The target was phosphoheptose isomerase from Thermomicrobia, possibly a single domain of it; in bacteria this enzyme makes a heptose precursor used in building the cell surface. The binder was a minibinder of 65 residues. Every structure and every outcome here came from a prediction model's reading of the interface; nothing was measured at the bench.

Target sequence: MRWTDSPGSPPATADLPGVSVTGKQYHRALTVAIGERRARMDEALAQLGQCAPTLAEVAARVIDVLGSGRKVLVAGNGGSAAEAQHFATELIGRFRREREPYAVVALTADTAALTAIANDYGYQEVFARQVRGLGRRDDLLLLFSTSGESENLVRAASAARQGGLTTVAIVGARPCRLAQQATVTVRVPASEAALVQELHHVVTHLLCEVIEAELARMEATEVVAPPFPLALHGAADKLLEGEG

Starting binder: SKEKERVARELYDAFIKNSDEFFKYAEKYKKSGGIKGRRNFALAKRYLENAITGLTLLTKVLALN

The site on the target combined helical surface with a loop. One helical stretch offered Leu215, Met218 and Glu219; another ran from Leu232 to Glu243 and was largely greasy, with Ala236, Leu239 and Leu240 exposed. Between them lay the loop from Thr221 to Pro229, with Val223, Ala225, Pro226 and Phe228. Asp64, Gly67 and Ser68 formed a further edge. The binder met this surface with two helices. On its first, Val7, Glu10 and Leu11 faced target Leu232, Ala236 and Leu239. On its second, Lys36 and Arg38 formed salt bridges with target Asp64 and Glu219, residues 39 to 53 followed the target loop, and Leu57 to Leu64 returned to the greasy helix. This starting binder was the first working design.

The first step paired Arg39→Phe with Tyr47→Met, both on the second helix. Arg39 had hydrogen-bonded through its side chain to the backbone of target Met218 and Thr221, and had lain against Thr221 and Val223. Tyr47 had rested on target Ala225 and Pro226. With both replacements in place, predicted binding fell, and the working design stayed as it was. The model gave no trustworthy placement for either new side chain. Phe39 could not have replaced the arginine's side-chain hydrogen bonds, which may explain part of the loss, but the two changes were not separated.

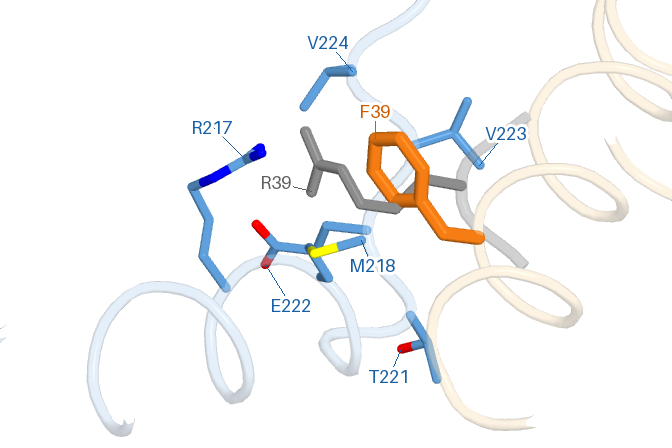
Close-up of Arg39→Phe near target Met218, Thr221 and Val223, with the old side chain in gray, the new one in orange and the target's residues in blue. In every panel, a dashed line is a polar contact in that particular model; the text counts only contacts that most of the models share.

Next came Leu64→Val, near the binder's C-terminal end. Leu64 had touched target Leu239, Leu240 and Glu243. Annotation for Leu64→Val: affinity-neutral, as predicted, so the replacement was not carried forward. The smaller valine kept only Leu240, yet the model charged nothing for the lost contacts; this edge of the interface may matter little.

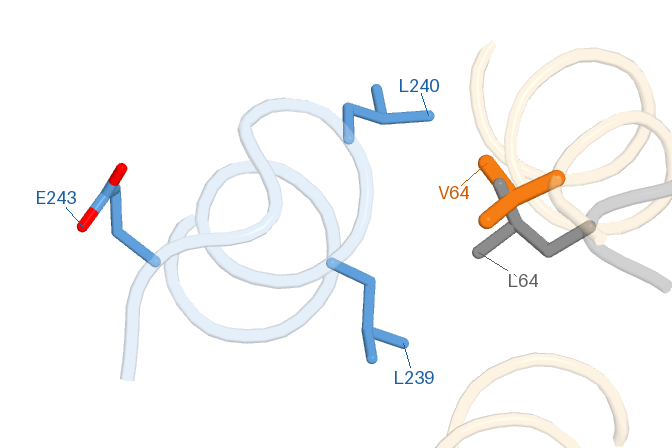
Close-up of Leu64→Val with target Leu239, Leu240 and Glu243.

Position 39 was then changed alone, Arg39→Gln. The arginine still held the backbone of target Met218 and Thr221 and lay against Thr221 and Val223. Of the two, the working design and the Gln39 variant, the better predicted binder was the variant, by a plain margin, and it became the working design. Gln39 kept the side-chain hydrogen bond to Met218's backbone and the contact with Val223, but gave up Thr221. A neutral polar side chain probably suited this spot better than a charged one.

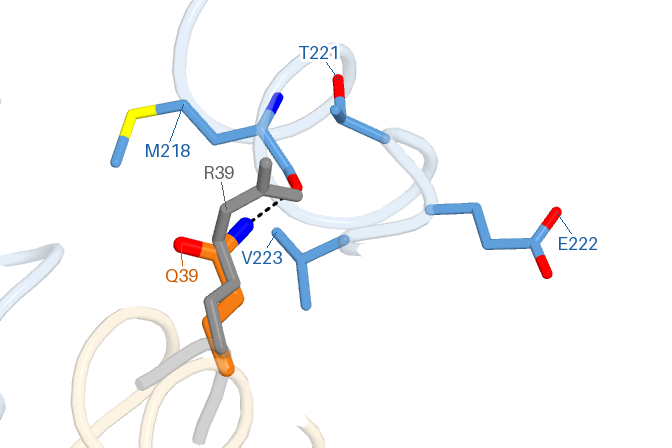
Close-up of Arg39→Gln beside target Met218, Thr221, Glu222 and Val223.

The following step took Lys4→Phe on the first helix, where Lys4 had only grazed target Leu239. The replacement was expected to leave the binder about equally potent, and the working design stood. Phe4 also only grazed Leu239, so the added aromatic surface apparently found little to cover.

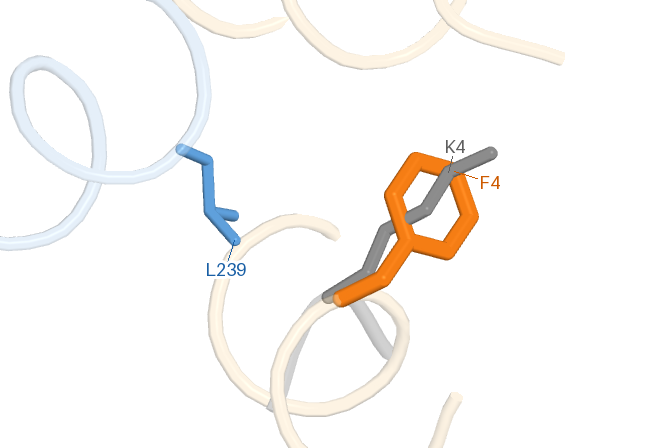
Close-up of Lys4→Phe and target Leu239.

Three replacements followed together: Arg46→Gln, Asn50→Gln and Asn65→Ser. Arg46 had lain on target Ala225; Asn50 had hydrogen-bonded through its side chain to the backbone of Pro226 and Phe228 while touching Phe228; Asn65 had no steady contact with the target. Scored as a set, the verdict was a plain predicted gain, and all three were carried forward. Gln46 now reached the backbone of Val223 and Ala225 with side-chain hydrogen bonds and also touched Val224. Gln50 kept its hydrogen bonds and added Pro227, while Ser65 still touched nothing steadily. The new polar contacts of Gln46 were the likeliest source of the gain, though this step could not isolate them.

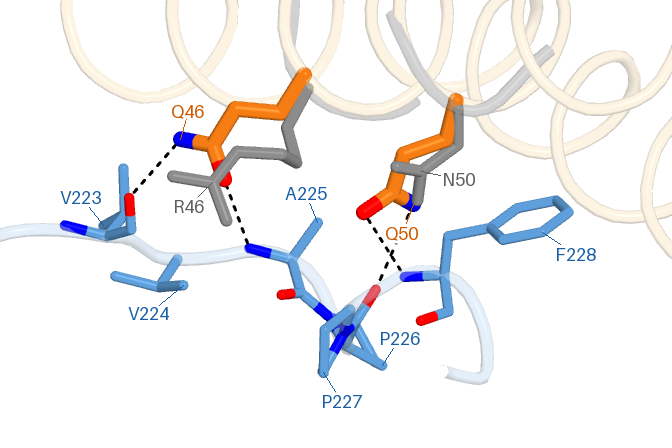
Close-up of Arg46→Gln and Asn50→Gln along the target loop from Val223 to Phe228.

Ser32→Thr was then combined with Gln50→Asn, a return to the starting residue at 50. Ser32, in the loop between the helices, had only grazed target Ser68; Gln50 held the backbone of Pro226 and Phe228 and touched Pro227 and Phe228. With both in place, predicted binding stayed level, and neither was kept. Thr32 made firmer contact with Ser68, and Asn50 kept its hydrogen bonds but lost Pro227. Gln46 lost both of its hydrogen bonds in this model, while several greasy contacts appeared elsewhere, which may have balanced the account.

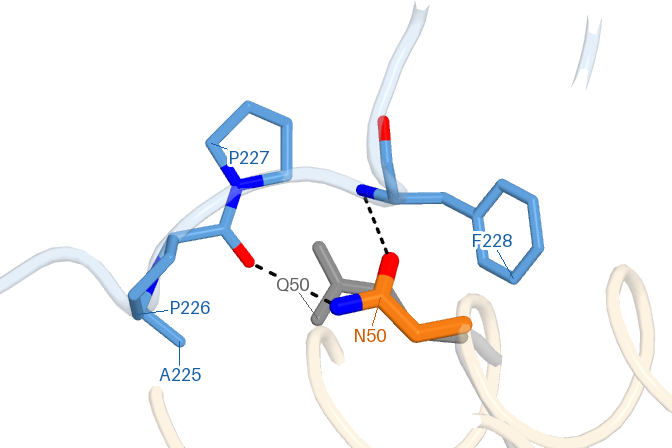
Close-up of Gln50→Asn with target Ala225, Pro226, Pro227 and Phe228.

Gln50→Asn returned in the next step, this time with Ala42→Ser. Ala42 had only brushed target Val223, and Gln50 had the contacts just described. Annotation for the pair: affinity-neutral, again a prediction, and the working design was unchanged. Ser42 brushed Val223 just as lightly, and Asn50 again lost only Pro227. Both swaps were small in size, in keeping with the small effect.

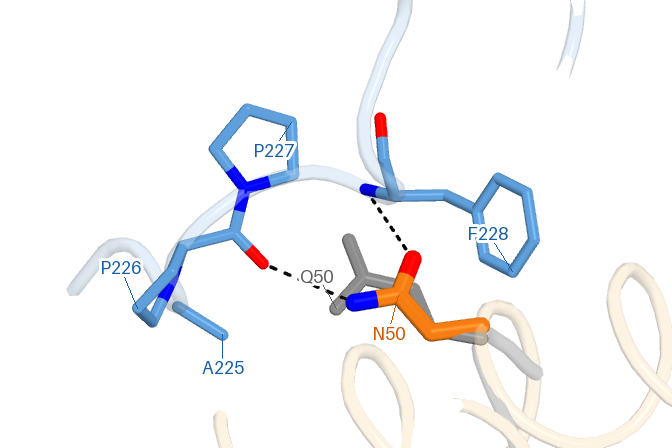
Close-up of Gln50→Asn, tried with a second replacement, against target Ala225, Pro226, Pro227 and Phe228.

Ala42→Ser was also tried by itself, from the same light contact with target Val223. Of the two, the working design and the Ser42 variant, neither was predicted to be the better binder, and alanine stayed. The contact did not change. One added hydroxyl seemed to be tolerated here without being used.

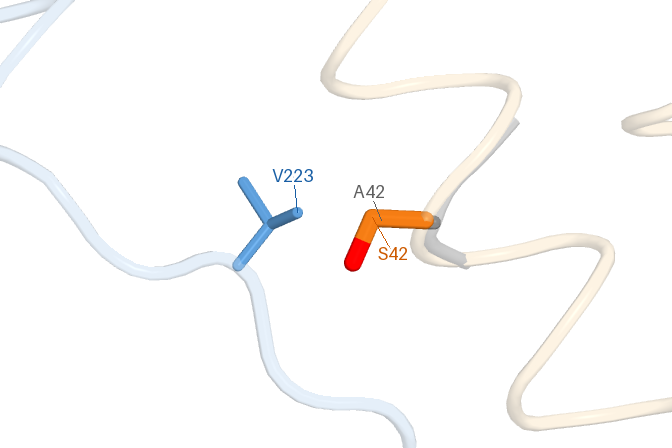
Close-up of Ala42→Ser beside target Val223.

Leu64→Ile came next. In the working design Leu64 lay on target Leu239 and Leu240. The replacement was predicted to leave the binder equally potent, and it was set aside. Ile64 held both leucines and added Glu243, and Val61 gained Ala236. Leucine and isoleucine are alike in size and greasiness, so a level result was unsurprising.

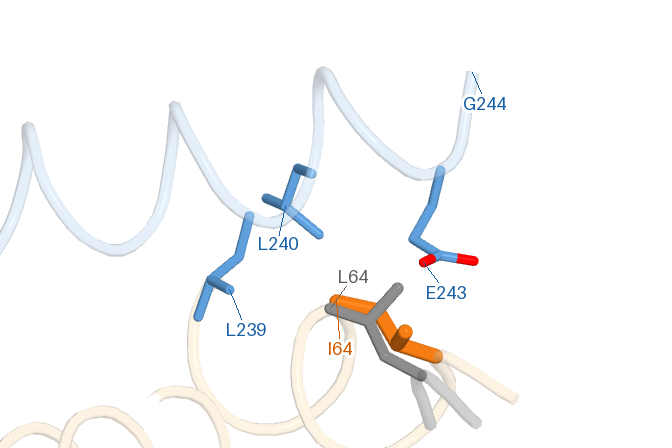
Close-up of Leu64→Ile with target Leu239, Leu240, Glu243 and Gly244.

Another triple step joined Gln39→Arg, Leu43→Met and Gln46→Ala. Gln39 had held the backbone of target Met218 and touched Val223; Leu43 had covered Val223, Val224 and Ala225; Gln46 had hydrogen-bonded to the backbone of Val223 and Ala225 and lain against Val224 and Ala225. Scored together, the verdict was a large predicted loss, and none was kept. Arg39 regained its hydrogen bond to Thr221's backbone, Met43 dropped Val224, and Ala46 barely grazed Ala225. Alanine's short, nonpolar side chain cannot make the hydrogen bonds glutamine made, a likely contributor, but the three shares were not resolved.

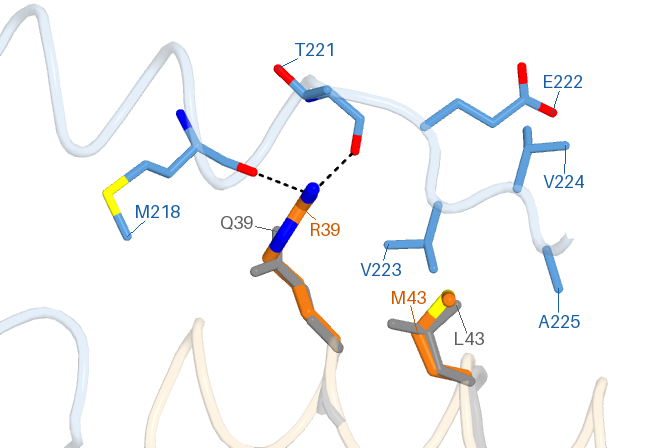
Close-up of Gln39→Arg and Leu43→Met near target Met218, Thr221, Val223, Val224 and Ala225.

Ala14→Glu, on the first helix, was then joined with Ser32→Thr. Ala14 had touched target Phe228, and Ser32 had only grazed Ser68. With the pair in place, predicted binding rose plainly, and both entered the working design. Glu14 touched Pro229 as well as Phe228, and Thr32 rested on Ser68. Since Ser32→Thr had already appeared in a level step, the longer side chain at 14 was the likelier contributor, though it was never tested alone.

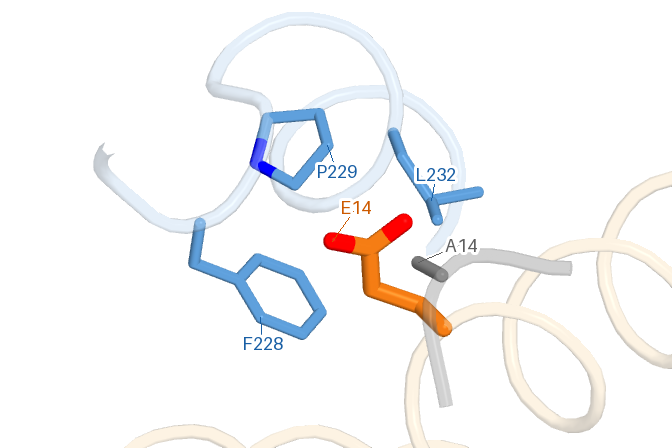
Close-up of Ala14→Glu with target Phe228, Pro229 and Leu232.

Leu57→Met and Lys60→Phe, late on the second helix, were tried together. Leu57 had nestled among target Phe228, His233 and Ala236, and Lys60 had lain along Leu240. Annotation for the pair: affinity-reducing, by prediction, so both were rejected. Met57 lost Ala236, while Phe60 kept Leu240. The lost greasy contact may have contributed, but the contacts could not divide the blame.

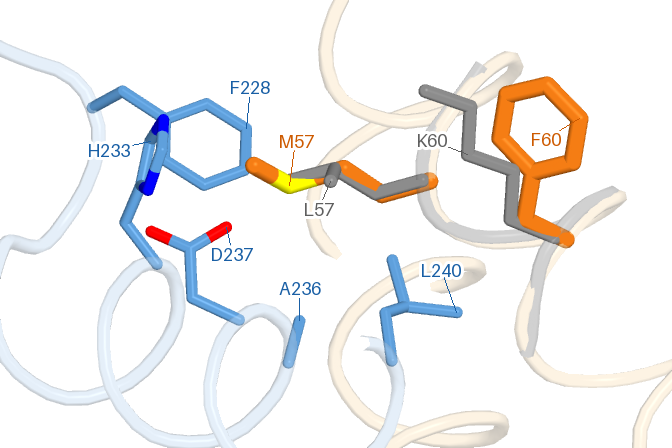
Close-up of Leu57→Met and Lys60→Phe near target Phe228, His233, Ala236, Asp237 and Leu240.

Lys30→Arg, Ala42→Ser and Leu64→Ile made up the next step. Lys30 had no steady target contact, Ala42 brushed Val223, and Leu64 lay on Leu239, Leu240 and Glu243. Of the working design and this variant, neither was predicted to bind better, and nothing was carried forward. Arg30 still touched nothing steadily, Ser42 was no different, and Ile64 lost Glu243 while Val61 gained Ala236. Each swap largely preserved the character of its side chain.

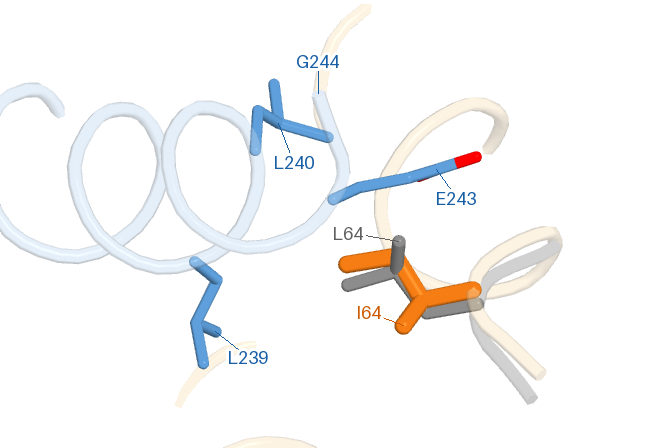
Close-up of Leu64→Ile, tried with two other replacements, against target Leu239, Leu240, Glu243 and Gly244.

Gln50→Asn was now made alone. Gln50 held the backbone of target Pro226 and Phe228 and touched Pro227 and Phe228. The replacement was expected to render the binder equally potent, and glutamine stayed. Asn50 kept both hydrogen bonds and lost Pro227. Both residues carry the same amide group, which probably mattered more than the difference in length.

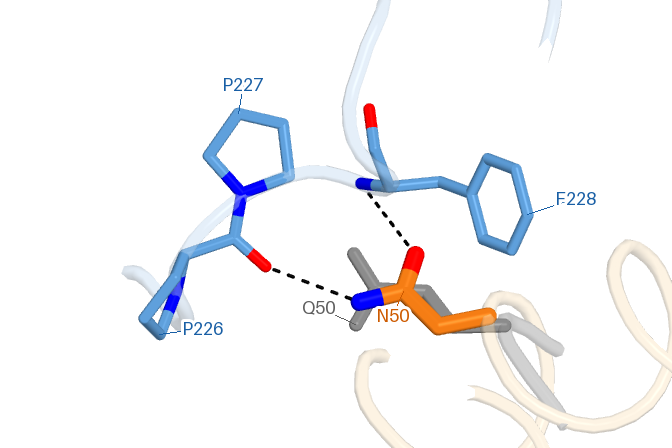
Close-up of Gln50→Asn with target Pro226, Pro227 and Phe228.

Gly34→Ala, Gln46→Glu and Gly54→Ala were then combined. Gly34 had grazed target Gly67, Ser68 and Gly69; Gln46 had held the backbone of Val223 and Ala225; Gly54 had grazed Phe228. Scored as a set, the verdict was a large predicted loss, and the working design stood. No new side chain was placed with confidence. The set put a negative charge at 46 and extra bulk at two glycines, any of which could have hurt.

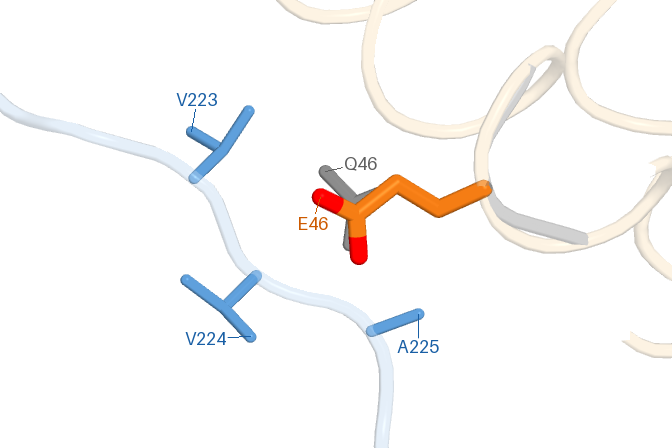
Close-up of Gln46→Glu, the variant laid onto the earlier design's pose, with target Val223, Val224 and Ala225.

That closed the series. The best design overall was the one formed when Glu14 and Thr32 joined Gln39, Gln46, Gln50 and Ser65, and it was predicted to bind far better than the starting binder.

Final binder: SKEKERVARELYDEFIKNSDEFFKYAEKYKKTGGIKGRQNFALAKQYLEQAITGLTLLTKVLALS

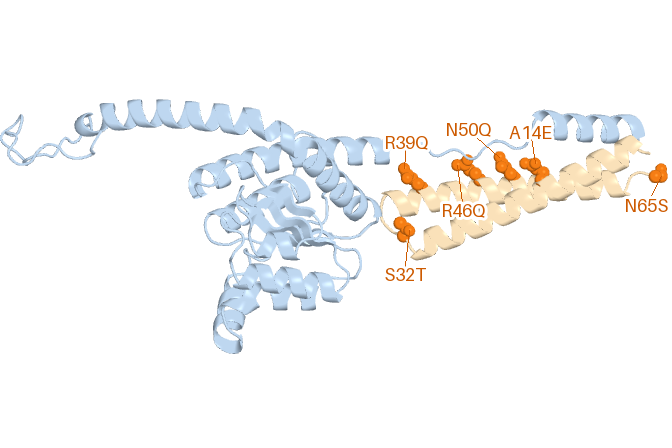
The whole final complex, with the target in pale blue, the binder in pale orange, and the side chains that differ from the start as orange spheres.

Taken together, the predictions favored a binder whose second helix followed the target loop from Val223 to Phe228 with neutral polar side chains reaching the loop's backbone. At 39, glutamine beat arginine in a direct comparison. At 46, glutamine came in with a gain, and alanine and glutamate each appeared in a heavy loss, but always in company; one level variant even lost Gln46's hydrogen bonds, so their value stayed uncertain. At 50, glutamine and asparagine served equally well. Around these, greasy side chains at 7, 11, 43, 57 and 61 covered the target's nonpolar surface, and leucine at 57 looked worth keeping. Position 64 accepted leucine, isoleucine or valine. Glutamate at 14 was promising but unisolated. Lys36 and Arg38, paired with target Asp64 and Glu219, were never varied, though their opposite charges made them sensible to keep. The combinations to treat with caution were those that removed polar reach at 39 or 46, put a charge at 46, or added bulk at Gly34 and Gly54. Changes at 4, 30 and 42, where contact was slight or absent, offered little to gain.